Biochemist: The target is aconitate hydratase from Lysinibacillus, possibly just one domain of it: MINGEARSVLHEFIKLDMAIRSLQQDYSSLEKLKMSKIYINIVEGLLKSIRKDFHDKRRVLIKKNIAVVKWVKIDEYFSDVVIKTAGEDAVLRYANQALKTQVEELINSRLNK

The starting minibinder is: SMSVEELFKEVEELLKEVKELIEKIQARGSPTEKEKKRLFEISYRIAEILKELERRAKGEKERVKRLKEEFKAYLKALPYINPIFDVPKGQ

Computed backbone of the complex, before any changes:
């Protein structure tokens, strides 16, 4: 079982990871747009901020002996994250649609800072 | 074994329960641990039933599609609840 502090750090790490992946996927499409220089500058700023936090959270997880082993998409509704700890291993189940919304909120909050 | 009509009835009842739980949680502002566990259990059962209906109720494709879209809409509402679930370990 993962304690509340470690669970919170782990959840943030997962959201940050997905935010990075989502922004990277969109990058090449944004380069093709008329105002691409503006869009790319925004995305690069977001990525710089999010990557910093991602690495900070990863360092905390390493100190706590928590590793994300793998991400398993179960179906169109759910995905499982397999976690290895110093104690018992754990599996966290995410609702895919809910997690997507949380990642969008994370990115949006960074746009105004 | 459950008939196709029994499966439709069960999934429709479970979807009603998910909606009611979400509305209660939204009014309170946060879910209890009991509500999180119940949402996990019924959501997993809904997904199981919808897969079975997709396989067995081919003459009812539009009905199954509407139920799937309703379920996904409810799942979109869960972020305000923090829907991280621990997968229960077997006994």
């Amino acid at each position: 079982m993962i304690n509340g502090e470690a669970r919170s750090v782990l959840h943030e790490f997962i959201k940050l990871d997905m935010a990075i992946r989502s922004l990277q996927q969109d990058y090449s499409s944004l380069e093709k747009l008329k105002m691409s220089k503006i869009y790319i500058n925004i995305v690069e700023g977001l990525l710089k901020s999010i990557r910093k936090d991602f690495h900070d959270k990863r360092r905390v997880l390493i100190k706590k002996n928590i590793a994300v082993v793998k991400w398993v998409k179960i179906d169109e509704y759910f995905s499982d994250v397999v976690i290895k700890t110093a104690g018992e291993d754990a599996v966290l189940r995410y609702a895919n649609q809910a997690l997507k919304t949380q990642v969008e909120e994370l990115i949006n909050s960074r746009l105004n800072k | 074994s459950m008939s196709v009509e029994e499966l439709f009835k069960e999934v429709e009842e479970l979807l009603k329960e998910v909606k009611e739980l979400i509305e209660k949680i939204q009014a309170r502002g946060s879910p209890t641990e009991k509500e999180k566990k119940r949402l996990f259990e019924i959501s997993y059962r809904i997904a199981e039933i919808l897969k079975e209906l997709e396989r067995r109720a081919k003459g009812e494709k539009e009905r199954v599609k509407r139920l799937k879209e309703e379920f996904k809409a409810y799942l979109k509402a869960l972020p305000y609840i923090n829907p991280i679930f621990d997968v229960p370990k077997g006994q």

Structural biologist: Every structure and binding outcome here is predicted by a model rather than measured.

Biochemist: What is the expected effect of the binder change F71Q?

Structural biologist: Probably much weaker binding, so the starting design remains the incumbent, our best so far. Phe71, on the binder's third helix, rests against target Tyr77 and Phe78. With glutamine there, the binder cannot be placed reliably. I infer that a smaller, polar side chain is a poor partner for those aromatic rings.

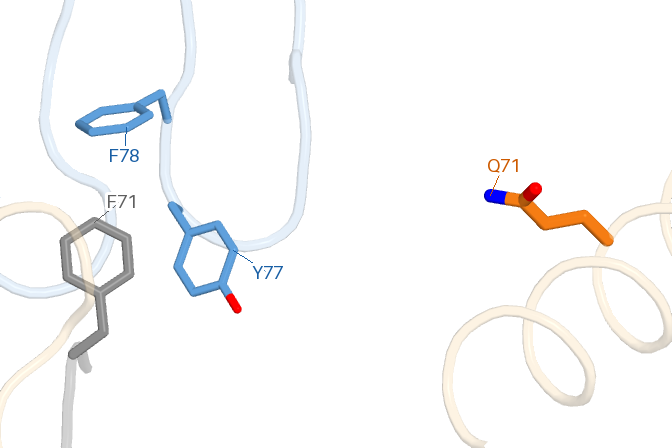
F71Q laid onto the incumbent's pose beside target Tyr77 and Phe78, with the old side chain gray, the new one orange and target residues blue. Throughout, dashed lines are the polar contacts of just the one model drawn; the discussion ignores those that don't recur across predictions.

Biochemist: Compare the mutant carrying L75K and P83L with the incumbent. Which binds more tightly?

Structural biologist: The incumbent, by a wide predicted margin. Binder Leu75, a helical turn from Phe71, also lies against target Tyr77 and Phe78, while binder Pro83, in a loop, only grazes target Arg93 and Tyr94. The mutant has no dependable pose. Putting a charge on that aromatic patch is a plausible cause, but the two changes cannot be separated.

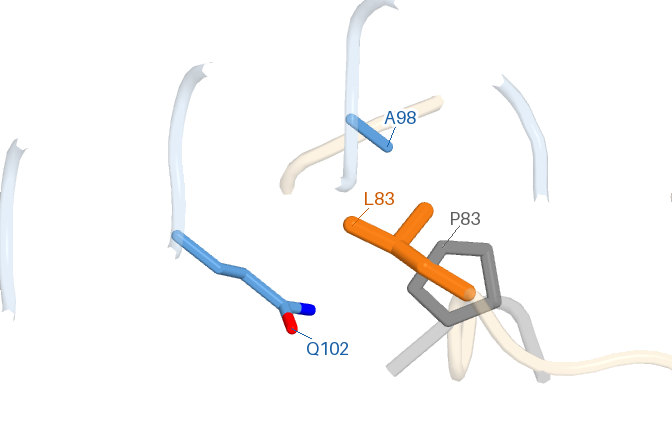
P83L with target Ala98 and Gln102.

Biochemist: Would K68H make it bind any differently?

Structural biologist: Yes, more weakly in the prediction, so lysine stays. Lys68, on the binder's third helix, forms a salt bridge with target Glu76. Histidine is shorter and mostly neutral, so it probably cannot replace that pairing, though the mutant's placement is too uncertain to confirm this.

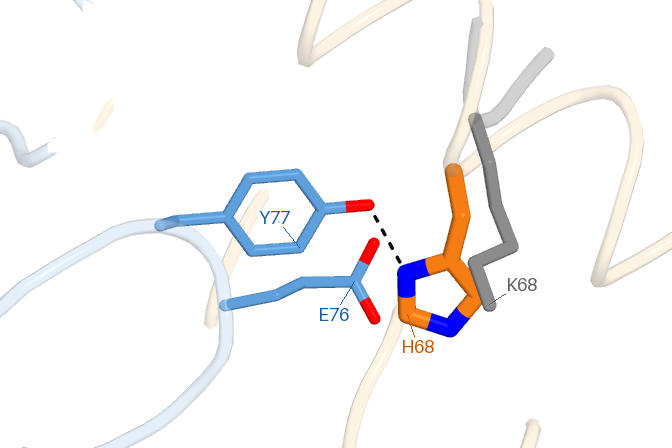
K68H with target Glu76 and Tyr77.

Biochemist: What happens to binding if we go with K72H?

Structural biologist: It is predicted to be roughly unchanged, and the incumbent stays. Binder Lys72, on the same helix, lies against target Glu76 and Tyr77 and forms a salt bridge with the glutamate. Histidine keeps the packing, adds target Gln97 and trades the bridge for a hydrogen bond. Those contacts may compensate for the lost charge.

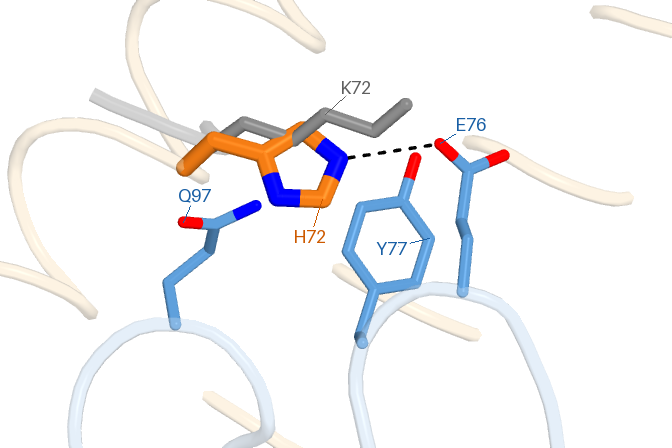
K72H with target Glu76, Tyr77 and Gln97.

Biochemist: What should we expect from L75P together with L78V?

Structural biologist: Probably greatly diminished binding, so neither is kept. On the binder's third helix, Leu75 meets target Tyr77 and Phe78, whereas Leu78 just brushes target Ala98. No convincing pose emerges for the mutant. Proline lacks the backbone hydrogen a helix needs, and valine also suits helices less than leucine does, so either could contribute.

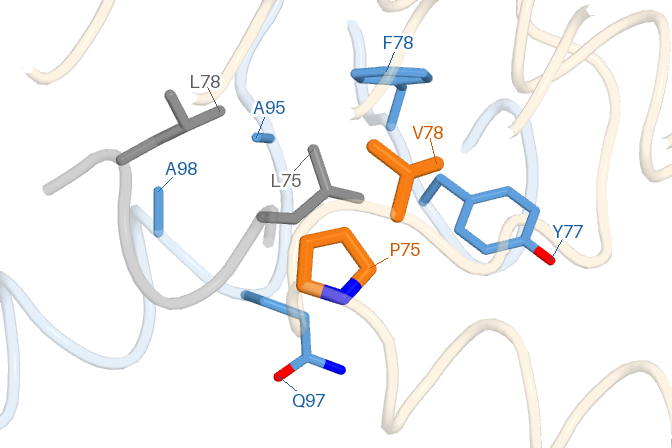
L75P and L78V laid onto the incumbent's pose, with target Tyr77, Phe78, Ala95, Gln97 and Ala98.

Biochemist: Which binds more tightly, the K68W mutant or the incumbent?

Structural biologist: The predictions strongly favor the incumbent. Tryptophan cannot form the salt bridge that binder Lys68 makes with target Glu76, and the binding arrangement becomes uncertain. Its bulk may add to the cost of losing the charge.

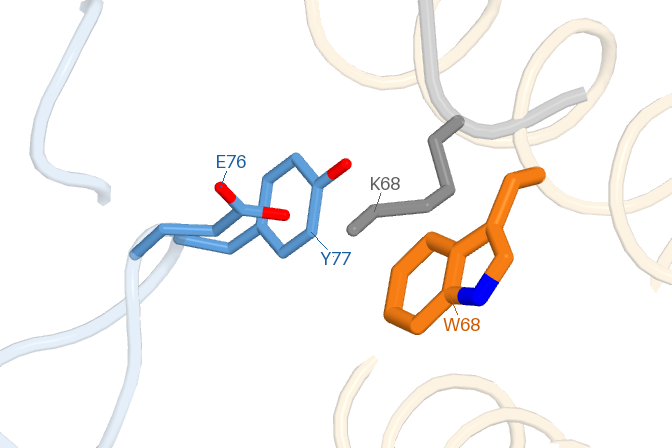
K68W with target Glu76 and Tyr77.

Biochemist: Would I84R make a difference to binding?

Structural biologist: Essentially none is predicted, so it is not adopted. Ile84, on the binder's strand, makes only glancing contact with target Arg93 and Tyr94. Arginine puts a positive charge near target Arg7. That might be repulsive, but perhaps the flexible side chains can avoid each other, and there is little packing to lose.

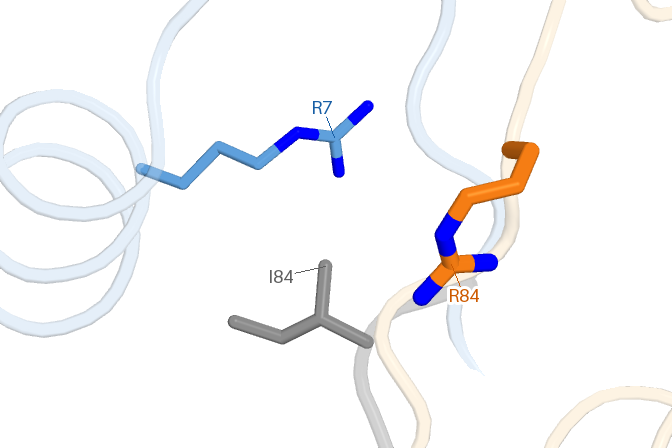
I84R near target Arg7, with the old binder laid onto the new pose.

Biochemist: What happens with Y44M?

Structural biologist: Predicted binding improves, and this mutant becomes the incumbent. Tyr44, on the binder's second helix, scarcely reaches target Arg93, while methionine settles against both Arg93 and Phe78 of the target. Its flexible, nonpolar chain probably fits where a rigid ring cannot.

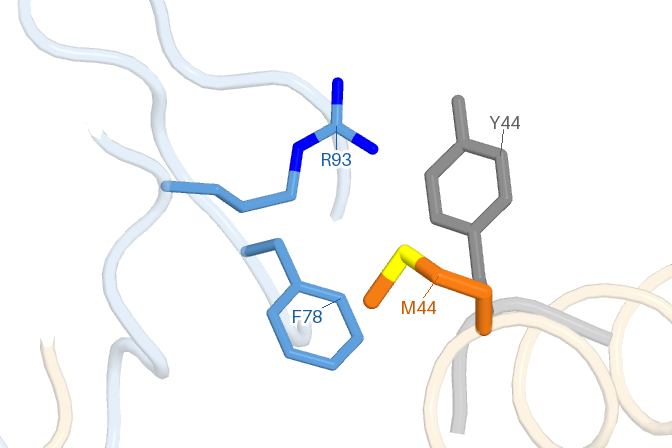
Y44M with target Phe78 and Arg93.

Biochemist: What is the expected outcome of F71N?

Structural biologist: Probably far weaker binding, so phenylalanine stays. Binder Phe71 sits against target Tyr77 and Phe78, and with asparagine the model finds no trustworthy placement. As with glutamine, a polar amide seems unable to stand in for a broad hydrophobic ring.

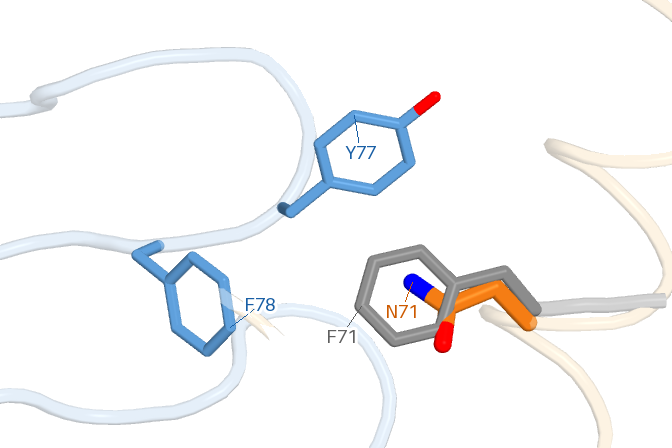
F71N laid onto the incumbent's pose, with target Tyr77 and Phe78.

Biochemist: Between K72N and the incumbent, which holds the target more tightly?

Structural biologist: Neither; their predicted binding looks equivalent, and we keep lysine. Asparagine retains the packing against target Tyr77 and Gln97 but gives up target Glu76, salt bridge included. Elsewhere, binder Pro83 loses its packing with target His11, and binder Phe85 with target Arg93. Together with K72H, this suggests that the charge at binder position 72 is dispensable.

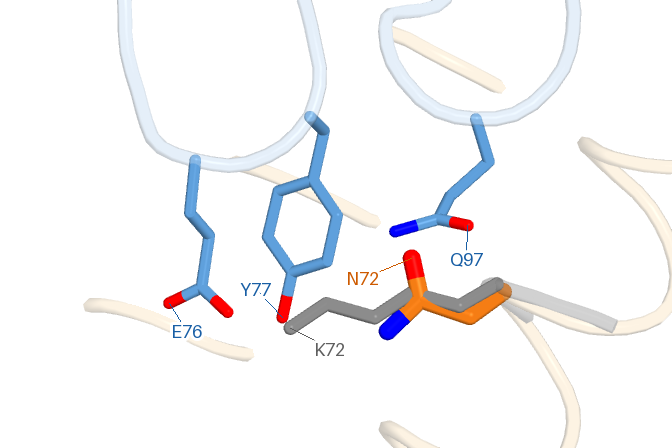
K72N with target Glu76, Tyr77 and Gln97.

Biochemist: Would the K68Y mutant bind any differently?

Structural biologist: Yes, it is expected to bind much more weakly, and it is dropped. In this incumbent, Lys68 pairs with target Glu76 and also leans on target Tyr77. Tyrosine leaves the pose unresolved. All three ring replacements fare worse, which suggests a need for lysine's charge, its slender shape or both.

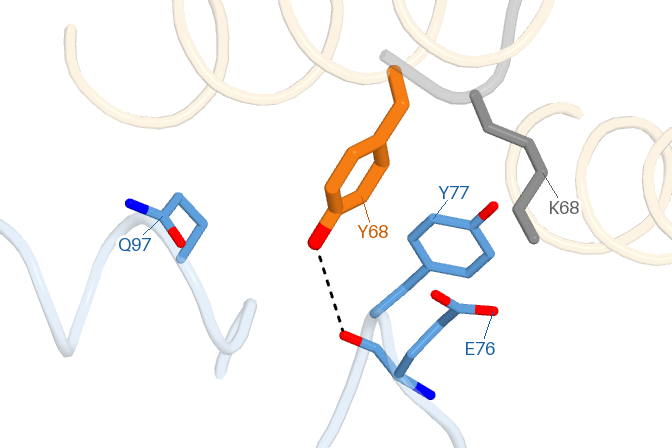
K68Y with target Glu76, Tyr77 and Gln97.

Biochemist: What happens if we go with M44R?

Structural biologist: Predicted binding gets weaker, so methionine stays. Binder Met44 nestles against target Phe78 and Arg93, whereas arginine only skims Arg93, much as tyrosine does. Lost packing is the likely explanation, and a positive side chain may also be unwelcome beside the target's arginine.

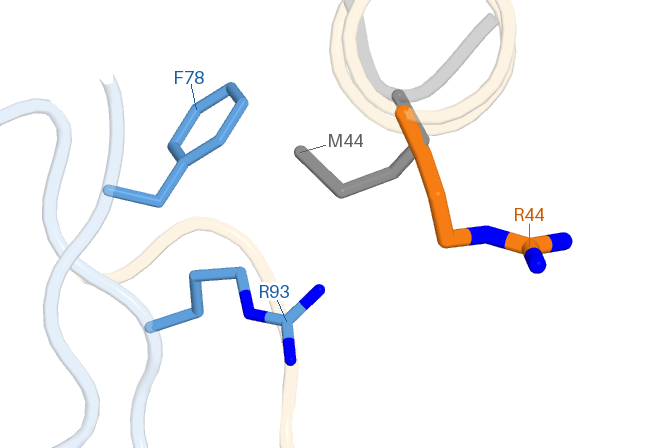
M44R with target Phe78 and Arg93.

Biochemist: What outcome do you expect for L78Y?

Structural biologist: Probably unchanged binding, so the incumbent stands. Binder Leu78 hardly meets target Ala98, and tyrosine makes similarly faint contact with target Ala95 and Ala98. Binder Pro79 loses its backbone hydrogen bond to target Gln102, and binder Pro83 its packing with target His11, at no evident cost. Binder position 78 looks peripheral.

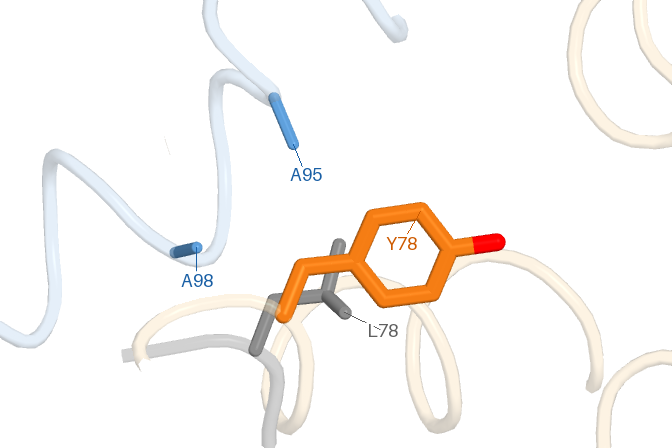
L78Y with target Ala95 and Ala98.

Biochemist: Compare K89R with the incumbent. Which is the tighter binder?

Structural biologist: Neither, as modelled, so lysine is retained. At this binder loop position, both side chains are positive and only brush target Glu88 and Asp89. Binder Asn82 gains a hydrogen bond to the backbone of target Ala95, and binder Ile84 now meets target Phe78, while binder Pro83 loses its packing with target His11. These shifts bring no clear net benefit.

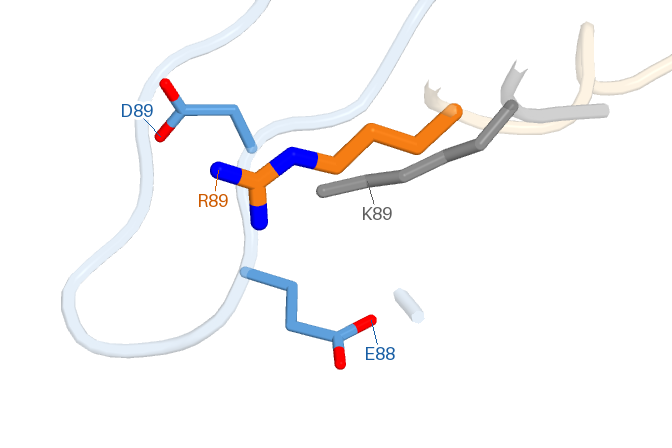
K89R with target Glu88 and Asp89.

Biochemist: Would P79A alter binding?

Structural biologist: Yes, it is predicted to be far stronger, and the new incumbent carries both Y44M and P79A. Pro79, on the binder's third helix, lies against target Thr101 and Gln102. Alanine instead fits against target Ala98 and Thr101, keeping the backbone hydrogen bond to Gln102.

Nearby, binder Tyr80 gains packing and a hydrogen bond with target Glu105, and binder Pro83 forms a backbone-to-backbone hydrogen bond with target Ala95. Packing is lost between Pro83 and target His11 and Tyr94, and between binder Phe85 and target Arg93. My inference is that removing proline relaxes the helix and lets the following residues seat better.

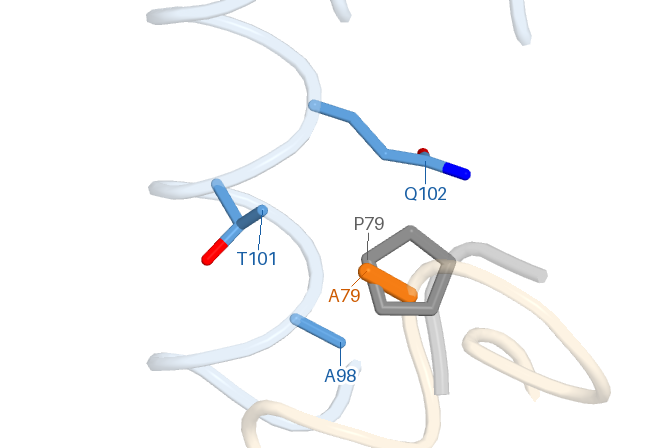
P79A with target Ala98, Thr101 and Gln102.

Biochemist: What does E5Q do to binding?

Structural biologist: Nothing much in the prediction, and it is not carried forward. On the binder's first helix, neither Glu5 nor its replacement makes a lasting contact with the target. Binder Lys89 gains packing against target Glu88, without apparent benefit.

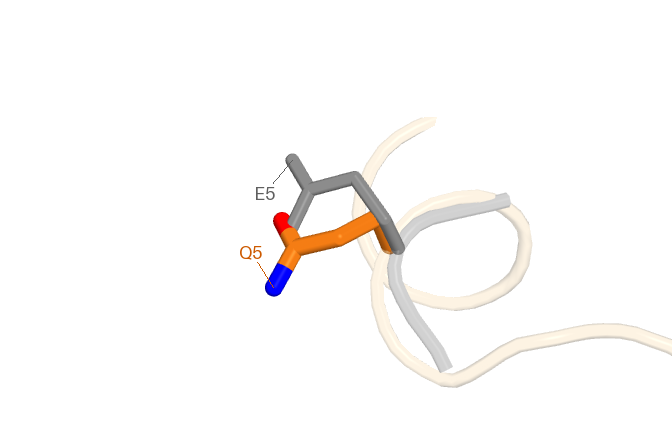
E5Q, with no target residue close enough to be drawn.

Biochemist: What is the expected outcome of V18L with I84A?

Structural biologist: Probably improved binding, so both join the incumbent. At position 18, on the binder's first helix, neither valine nor leucine consistently touches the target. Binder Ile84 by now rests against target His11, Leu92 and Tyr94; alanine keeps only Tyr94, while binder Pro83 regains target His11. These contacts do not clearly explain the gain, and neither change can be credited alone.

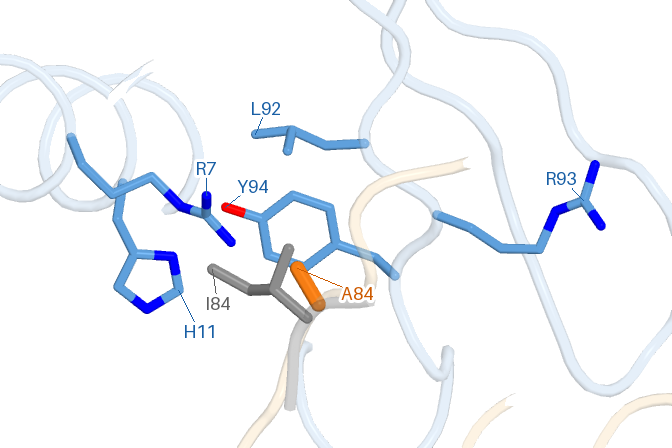
I84A with target Arg7, His11, Leu92, Arg93 and Tyr94.

Biochemist: Which design ranks best overall?

Structural biologist: The one with V18L, Y44M, P79A and I84A. It is predicted to bind far better than the start, with a confidently modelled interface. Its sequence is: SMSVEELFKEVEELLKELKELIEKIQARGSPTEKEKKRLFEISMRIAEILKELERRAKGEKERVKRLKEEFKAYLKALAYINPAFDVPKGQ

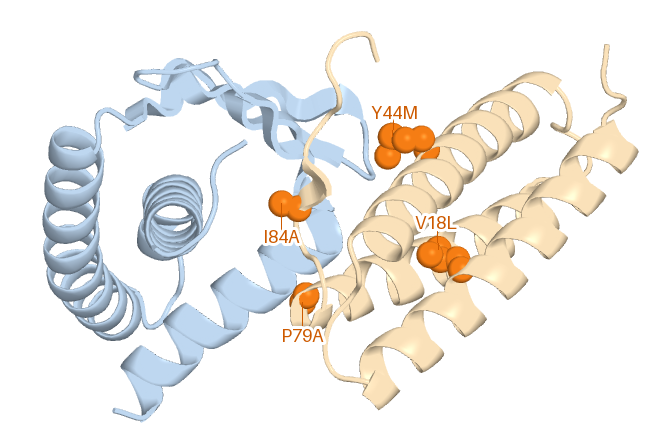
The whole final complex, with the target pale blue, the binder pale orange and side chains that differ from the start as orange spheres.

Biochemist: So what does this target want from a binder?

Structural biologist: The predictions favor hydrophobic cover for target Tyr77 and Phe78, supplied by binder Met44, Ala47, Phe71 and Leu75. Beside that patch, they favor a slender, positive side chain at binder position 68, paired with target Glu76. Binder Lys51 likewise pairs with target Asp75, though no mutant tests it. At binder position 79 they prefer small, helix-friendly alanine to proline, with neighboring Tyr80 reaching target Glu105.

Further along, binder Phe85 and Val87 make backbone hydrogen bonds with target Arg93 and Val91, and binder Asp86 pairs with target Arg7, all also untested. Alanine at binder position 84 is favored in company with Leu18. Binder positions 5, 72 and 89 tolerate the changes tried, and position 78 accepts tyrosine.

In the binder, the predictions argue against polar amides at 71, rings at 68 and arginine or tyrosine at 44. Lysine and proline at 75 also look best avoided, though that evidence comes only from paired changes.